# Nanobody design against a MOSC domain-containing protein

The target was a MOSC domain-containing protein from Dermacoccaceae.

Target sequence: MTMRVVHLAIYPEKGAPGVDLSTVAVEQEGLAGDRRKKAAIHLVTMPDMDQDDPPRANIVVDTAGTDLESLVGQQLQLGTVTLGVTQRPSNCPGIYADVIRPGQVSVGDDIDVTAPDQTD

Starting nanobody, numbered sequentially along the chain: QVQLQESGGGLVQAGGSLRLSCAASAAIFRFYGIGWYRQAPGKERAAAAAAQPENTETAADSVKGRFTISRDNAKNTVYLQMNSLKPEDTAVYYCAAYNIVTKKIEYWGQGTQVTVSS

Predicted starting complex, target first:
């Protein structure tokens, strides 16, 4: 089963509409142009977006049946980027992640779950 | 689980019209492009109509000017209006969801039969 990126967005200003992107640089602090937040990246599933007030997420994932929230503590490889999944948000769906390796991600990229880096 | 469901197929006389519907899940409708494809007996499945609803480009030359694709965002539905039907339009018609960047088709509907008699 292969998960994939179906949507990318940044939110440069608190409370303002997001900006949809087909490709984006991922920096140590999060997506380029995104407002600085405590969690670098917020990922949700396609069904998470199917509601009246959907989350303001950075990455929407087609999970192909995988439970996205089961990935806490693991790493994700997408485009040239590696993310570390840190926690579930307390007030919204999906997962938060920090950037382990900066790079570039695009809509359509596959997402692979990998072993955590530097595990000894 | 069903992500795309076609309907509206059937038997129609040559020169007639038919409108096909593709009901998509809200998630698929929002995040994928949706296009129409057809497979005639003994042939490979091929594009029948425009790849994206908002793009007026474009079906195979044999259907240009006769088929029109449209969207109803309130119903998460894509339509294929088929006019001036010919017996060679007889096929199973499929809607498909494709990645709008890579154009790779990720989901297929079950198909609906269209039969055009002379």
């Amino acid at each position: 089963m292969t998960m994939r990126v179906v949507h990318l967005a940044i939110y440069p200003e608190k409370g303002a509409p997001g900006v949809d992107l087909s490709t984006v640089a991922v920096e140590q602090e999060g997506l380029a142009g995104d407002r600085r937040k405590k969690a670098a990246i917020h990922l949700v599933t396609m069904p998470d977006m199917d509601q009246d007030d959907p989350p303001r997420a950075n990455i929407v994932v087609d999970t192909a049946g995988t439970d996205l929230e089961s990935l806490v503590g693991q790493q994700l490889q997408l485009g040239t980027v590696t993310l570390g999944v840190t926690q579930r948000p307390s007030n919204c769906p999906g997962i938060y992640a920090d950037v382990i390796r900066p790079g570039q991600v695009s809509v359509g990229d596959d997402i692979d779950v990998t072993a955590p880096d530097q595990t000894d | 689980q069903v992500q795309l469901q076609e309907s509206g197929g059937g038997l129609v006389q040559a020169g007639g019209s038919l409108r096909l519907s593709c009901a998509a899940s809200a998630a698929i409708f929002r995040f994928y492009g949706i296009g129409w494809y057809r497979q005639a007996p003994g042939k490979e499945r091929a594009a029948a109509a425009a790849a994206q609803p908002e793009n007026t480009e474009t079906a195979a030359d044999s259907v240009k000017g006769r088929f029109t694709i449209s969207r109803d965002n309130a119903k998460n539905t894509v339509y294929l209006q088929m006019n001036s039907l010919k017996p060679e339009d007889t096929a199973v018609y499929y809607c498909a969801a494709y990645n709008i960047v890579t154009k790779k088709i990720e989901y297929w509907g079950q198909g609906t039969q269209v039969t055009v008699s002379s």

All structures and outcomes here are computed predictions, not experimental measurements.

## The binder's CDR1 loop

The first variant carried A26N+Y32H, and its computed binding went down from that of the starting design. The swaps replaced a methyl with an amide and a phenol with a smaller imidazole. Neither design had a reliable placement on the target, so no contacts could explain the drop.

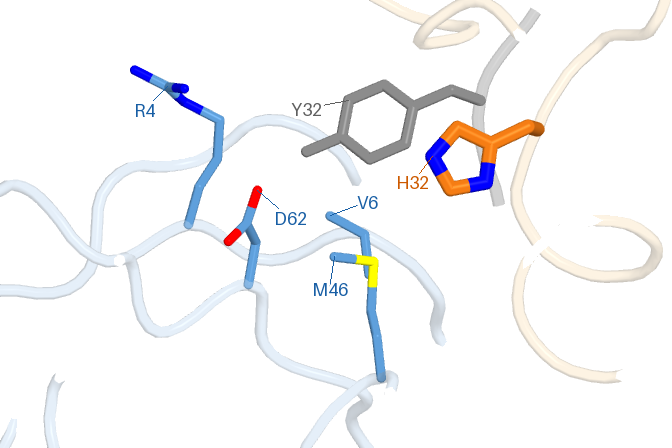
Y32H near target R4, V6, M46 and D62, with the old side chain gray, the new one orange and target residues blue. Dashes in these pictures mark polar contacts in a single prediction; the text follows the consensus of the predictions, so the two can differ.

With F31N+Y32N, computed binding also went down. Two neighbouring aromatic rings became small polar amides, leaving less surface to bury, but how the binder sat remained uncertain.

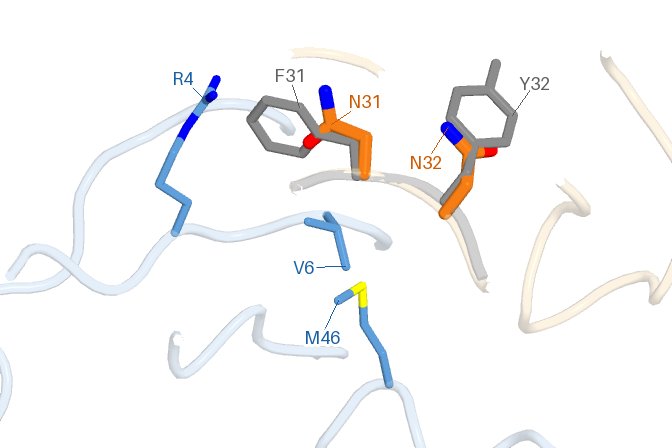
F31N+Y32N near target R4, V6 and M46, with the old binder overlaid on the new pose.

F31W+Y32W lowered computed binding as well. These swaps enlarged the same two rings, so extra aromatic surface was not enough to settle the binder on the target.

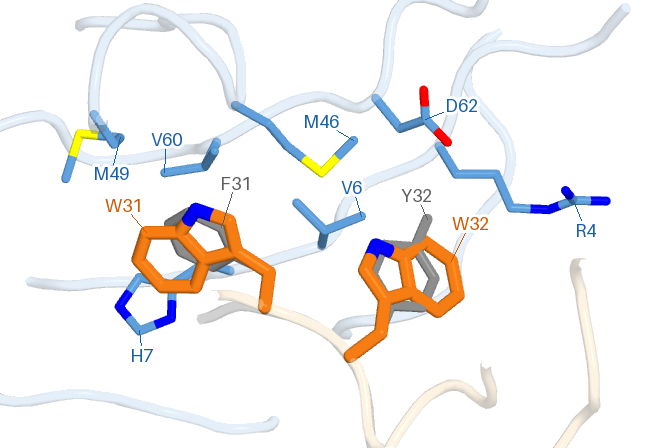
F31W+Y32W with target R4, V6, H7, M46, M49, V60 and D62.

## CDR1 together with CDR3

Computed binding fell with Y32K+V101W. A flexible, positively charged side chain entered CDR1 and a bulky ring entered CDR3, without producing a trustworthy complex.

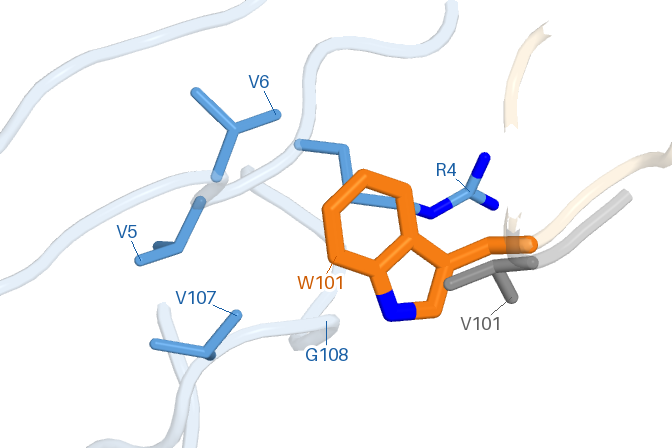
V101W near target R4, V5, V6, V107 and G108, with the old binder superimposed on the new pose.

Y32N+E106D sent computed binding down. The CDR1 swap removed a ring, while the CDR3 swap kept a negative charge and shortened its reach by one carbon. Their separate effects could not be told apart.

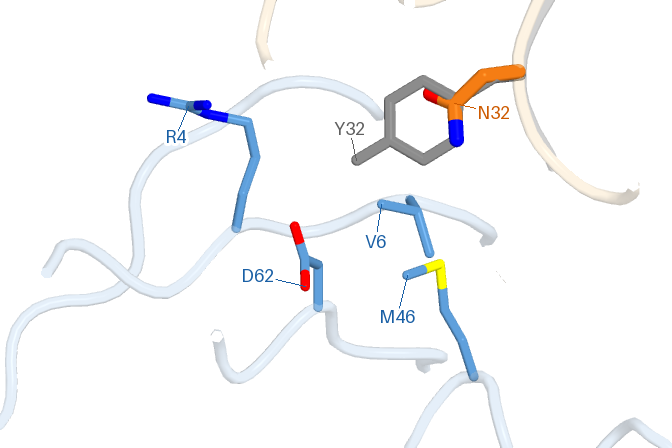
Y32N with target R4, V6, M46 and D62.

For R30G+Y107T, computed binding dropped. Glycine removed a positive charge and allowed more backbone freedom in CDR1, and threonine replaced a CDR3 ring. There were no dependable contacts to interpret.

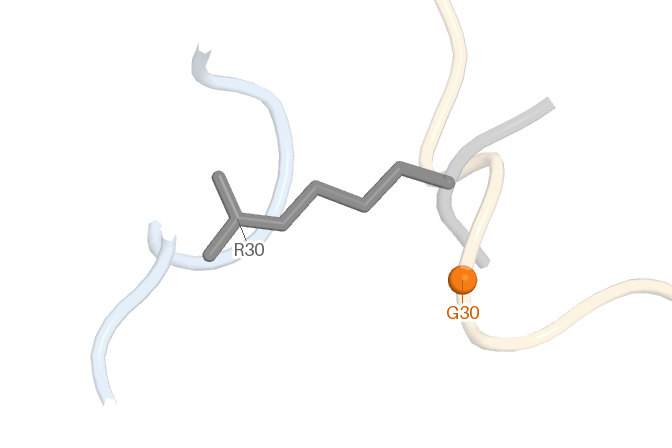
R30G, with the old binder overlaid on the new pose and no target residue close enough to draw.

The variant with A27S+Y107D went down in computed binding. It put a hydroxyl and a carboxylate, both costly to bury without partners, in place of more hydrophobic groups. Whether that mattered was unclear.

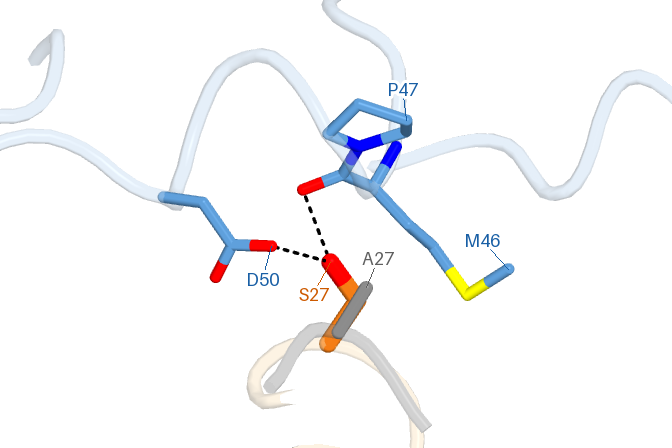
A27S beside target M46, P47 and D50.

I28R+V101Q reduced computed binding. Both loops traded a branched hydrophobic side chain for a longer polar one, and the binder still lacked a convincing position.

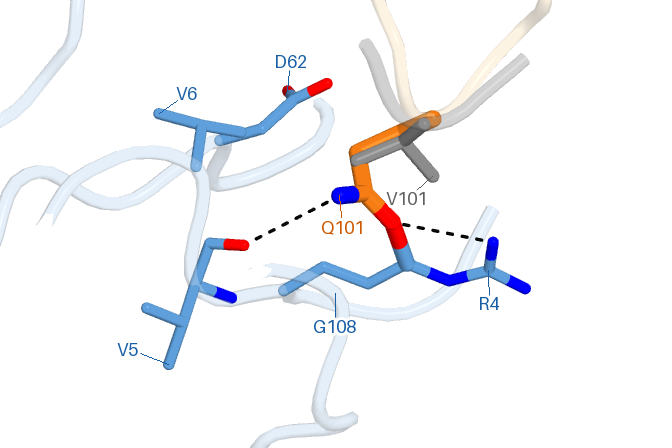
V101Q near target R4, V5, V6, D62 and G108, with the old binder laid over the new pose.

After F31M+E106W, computed binding was lower. Methionine kept position 31 hydrophobic but gave up its flat ring, while tryptophan removed a negative charge from CDR3. The structure was too uncertain to implicate either swap.

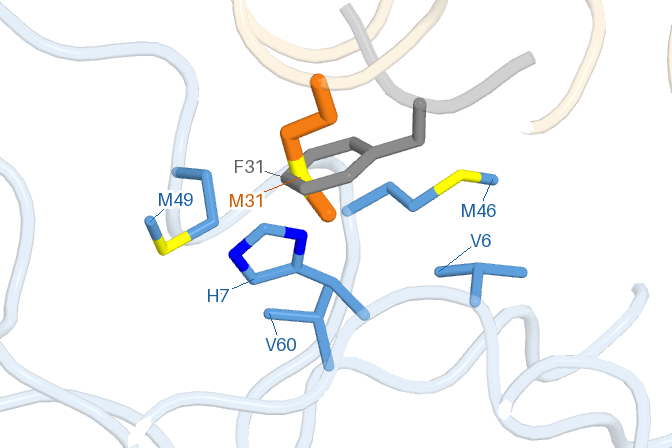
F31M among target V6, H7, M46, M49 and V60.

Y32L+Y107V also took computed binding down. Two tyrosines became aliphatic residues, which can pack but cannot form side-chain hydrogen bonds. Again, no clear binding mode emerged.

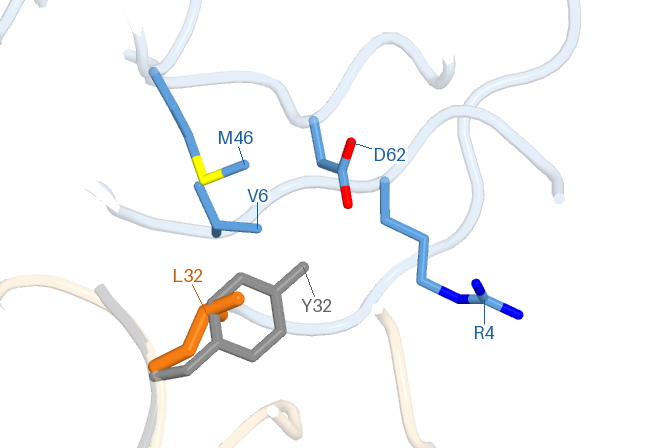
Y32L with target R4, V6, M46 and D62.

With E106D+Y107F, computed binding declined. These conservative CDR3 swaps removed only a methylene and a hydroxyl, and the unresolved docking offered no explanation.

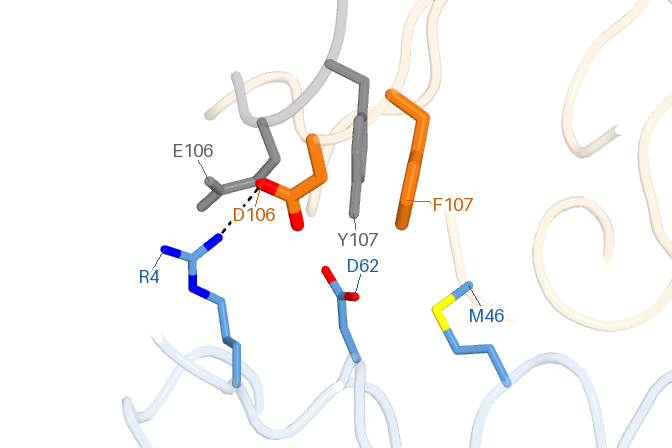
E106D+Y107F near target R4, M46 and D62.

Computed binding went down for A27I+E106Y. The pair added bulk to both loops and removed an acidic group, but the added surface found no reliable place on the target.

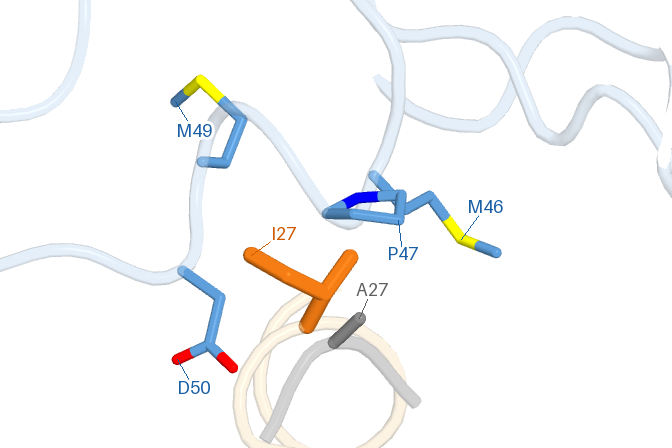
A27I beside target M46, P47, M49 and D50.

Y32K+K104P lowered computed binding. In effect it moved a positive charge from CDR3 to CDR1, at the cost of a ring, and constrained the CDR3 backbone with proline. Its placement was uncertain too, and the starting sequence remained the best design so far.

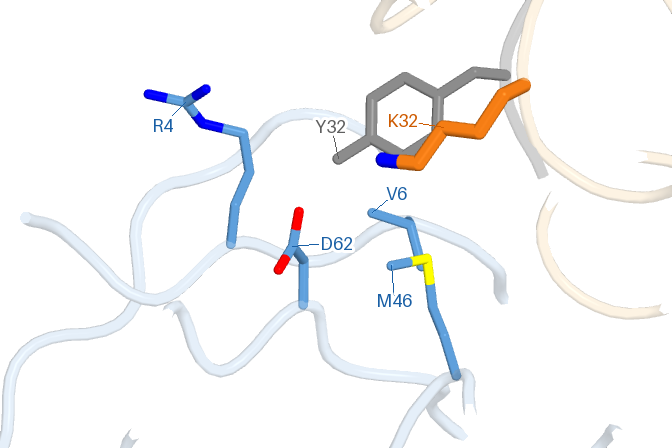
Y32K with target R4, V6, M46 and D62.

## CDR3 and its neighbouring loops

With N99L+T102R, both in CDR3, computed binding went up. Whereas N99 and T102 had no contacts that could be trusted, this variant took a defined position. The binder's R102 formed a salt bridge with target D110, hydrogen-bonded to the backbone of target G108, and packed against target R4 and G108. The binder's L99 only grazed target R4, V5, V6 and G108.

Arginine plausibly suited this spot because it could reach a target loop offering both a carboxylate and exposed backbone. Those contacts may have outweighed repulsion from the nearby positive charge of target R4. R102 had the richer contacts, but neither swap was tested alone, so the gain belonged to the pair. This variant became the best design so far.

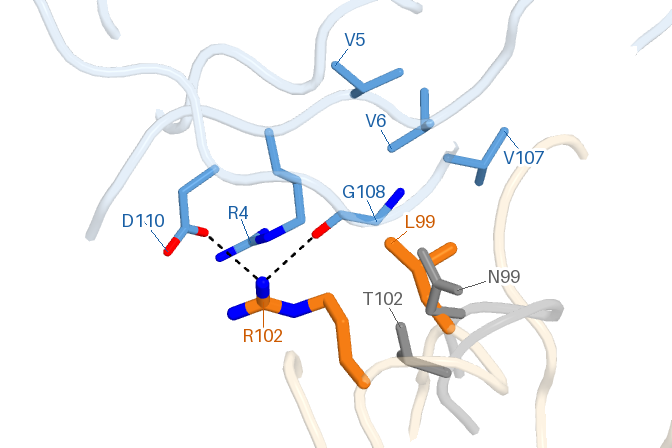
N99L+T102R with target R4, V5, V6, V107, G108 and D110.

Adding A26S+Y32H to that design sent computed binding down. Before the swaps, the binder's A26 had merely brushed target D50. Its Y32 had hydrogen-bonded to target R4 and D62, both on strands, while packing against target V6 and the helix residue M46. Afterwards, the binder could no longer be placed with confidence.

Tyrosine offers a ring for hydrophobic neighbours and a hydroxyl that can both donate and accept hydrogen bonds. The shorter histidine may have been unable to serve both roles here, although A26S could also have contributed. Neither swap was kept.

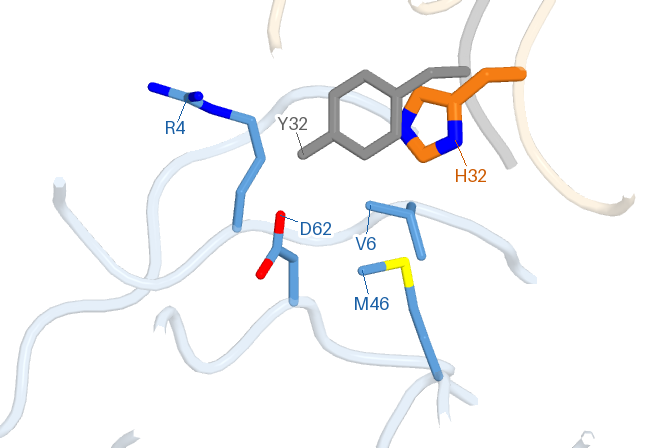
Y32H with target R4, V6, M46 and D62.

E57T+E106D raised computed binding over the best design so far. Position 57, in CDR2, had no consistent target contact as either glutamate or threonine. In CDR3, the binder's E106 had already formed a salt bridge with target R4, and D106 preserved it while also packing against that arginine.

The shorter acid may have made a snugger, less mobile pairing. However, E106D had appeared in two earlier variants that went down, with different partner swaps and without N99L+T102R. Any benefit might therefore have depended on its context, and an indirect effect of E57T could not be excluded. Both swaps were carried forward.

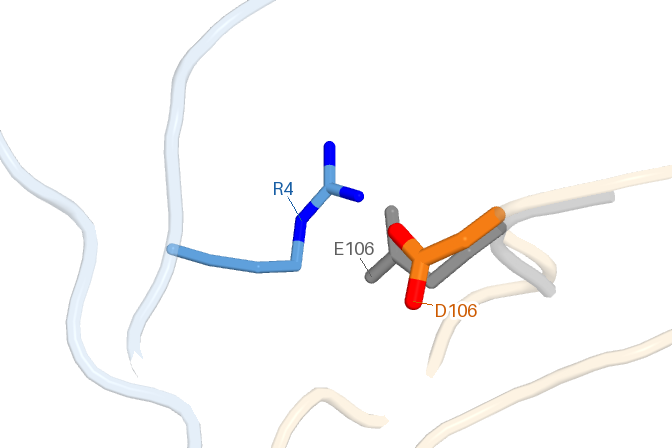
E106D beside target R4.

Computed binding went down sharply with Y32E+V101H. The binder's Y32 had still been hydrogen-bonding to target R4 and D62 and packing on V6 and M46, while its V101 had lightly touched target V107 and G108. With the swaps, the defined binding mode was lost.

Glutamate might have paired with target R4, but it removed the ring and brought a negative charge to a site flanked by acidic D62 and hydrophobic residues. That mismatch was a plausible cause, though the larger, more polar histidine at 101 may also have fitted poorly. The variant was dropped.

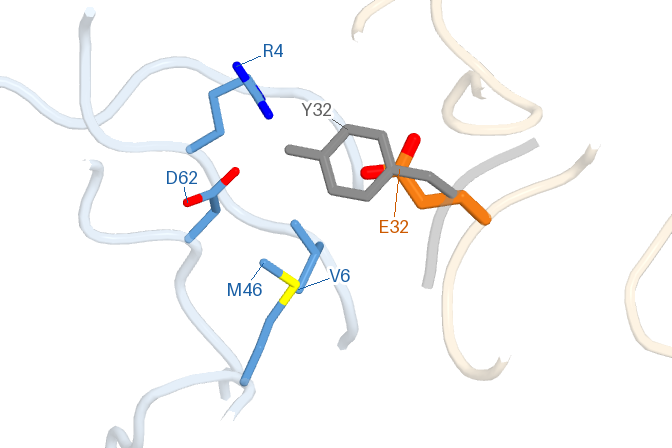
Y32E with target R4, V6, M46 and D62.

For Y98F+I105V, computed binding went up relative to the design that had gained E57T+E106D. These CDR3 swaps trimmed away a hydroxyl and one carbon. Neither position made lasting contact with the target before or after, so the contacts did not explain the gain. A subtle change in the loop's shape was one possibility. Both swaps were kept.

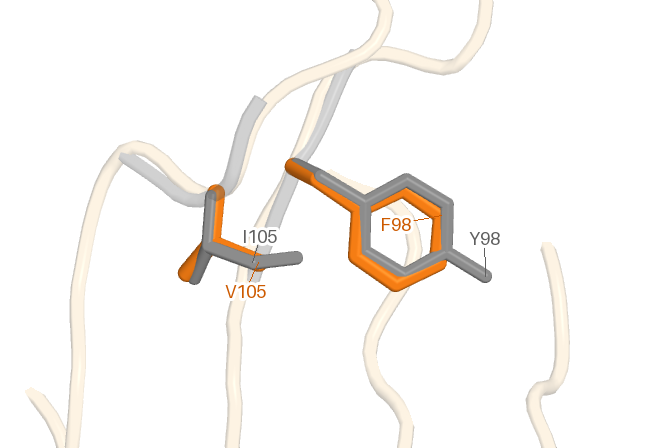
Y98F+I105V, with no target residue near enough to draw.

## The whole interface

The best design overall carried E57T+Y98F+N99L+T102R+I105V+E106D. Its computed binding was far above that of the start, and its predicted interface was moderately confident.

Final sequence: QVQLQESGGGLVQAGGSLRLSCAASAAIFRFYGIGWYRQAPGKERAAAAAAQPENTTTAADSVKGRFTISRDNAKNTVYLQMNSLKPEDTAVYYCAAFLIVRKKVDYWGQGTQVTVSS

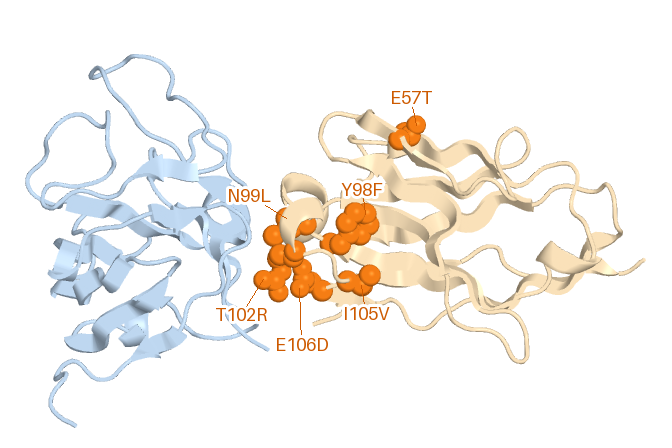
The final complex, with the target pale blue, the binder pale orange and side chains that differ from the start as orange spheres.

The predictions favored a binder that covered the target's hydrophobic patch with an aromatic CDR1. Binder F31 packed against target V6, H7, M46, M49 and V60, while Y32 joined packing on V6 and M46 with hydrogen bonds to R4 and D62. Beside them, the small binder A27 rested on target M46, and binder R30 packed on target M49 and hydrogen-bonded to its backbone.

In CDR3, the predictions favored side chains that complemented the target's charged groups: arginine at 102 for D110 and the G108 backbone, and a short acid at 106 for R4. Binder Y107 packed against target M1 and D62 and hydrogen-bonded to the latter, suggesting another place for a ring with a hydroxyl.

Every variant that replaced binder F31, Y32, V101 or Y107 went down in computed binding. These swaps always came in pairs, often before any reliable placement existed, so no single one was shown to be responsible. On balance, the predictions favored keeping the three aromatic residues and the small V101, pairing R102 and D106 with opposite target charges, and avoiding charged or smaller replacements for Y32.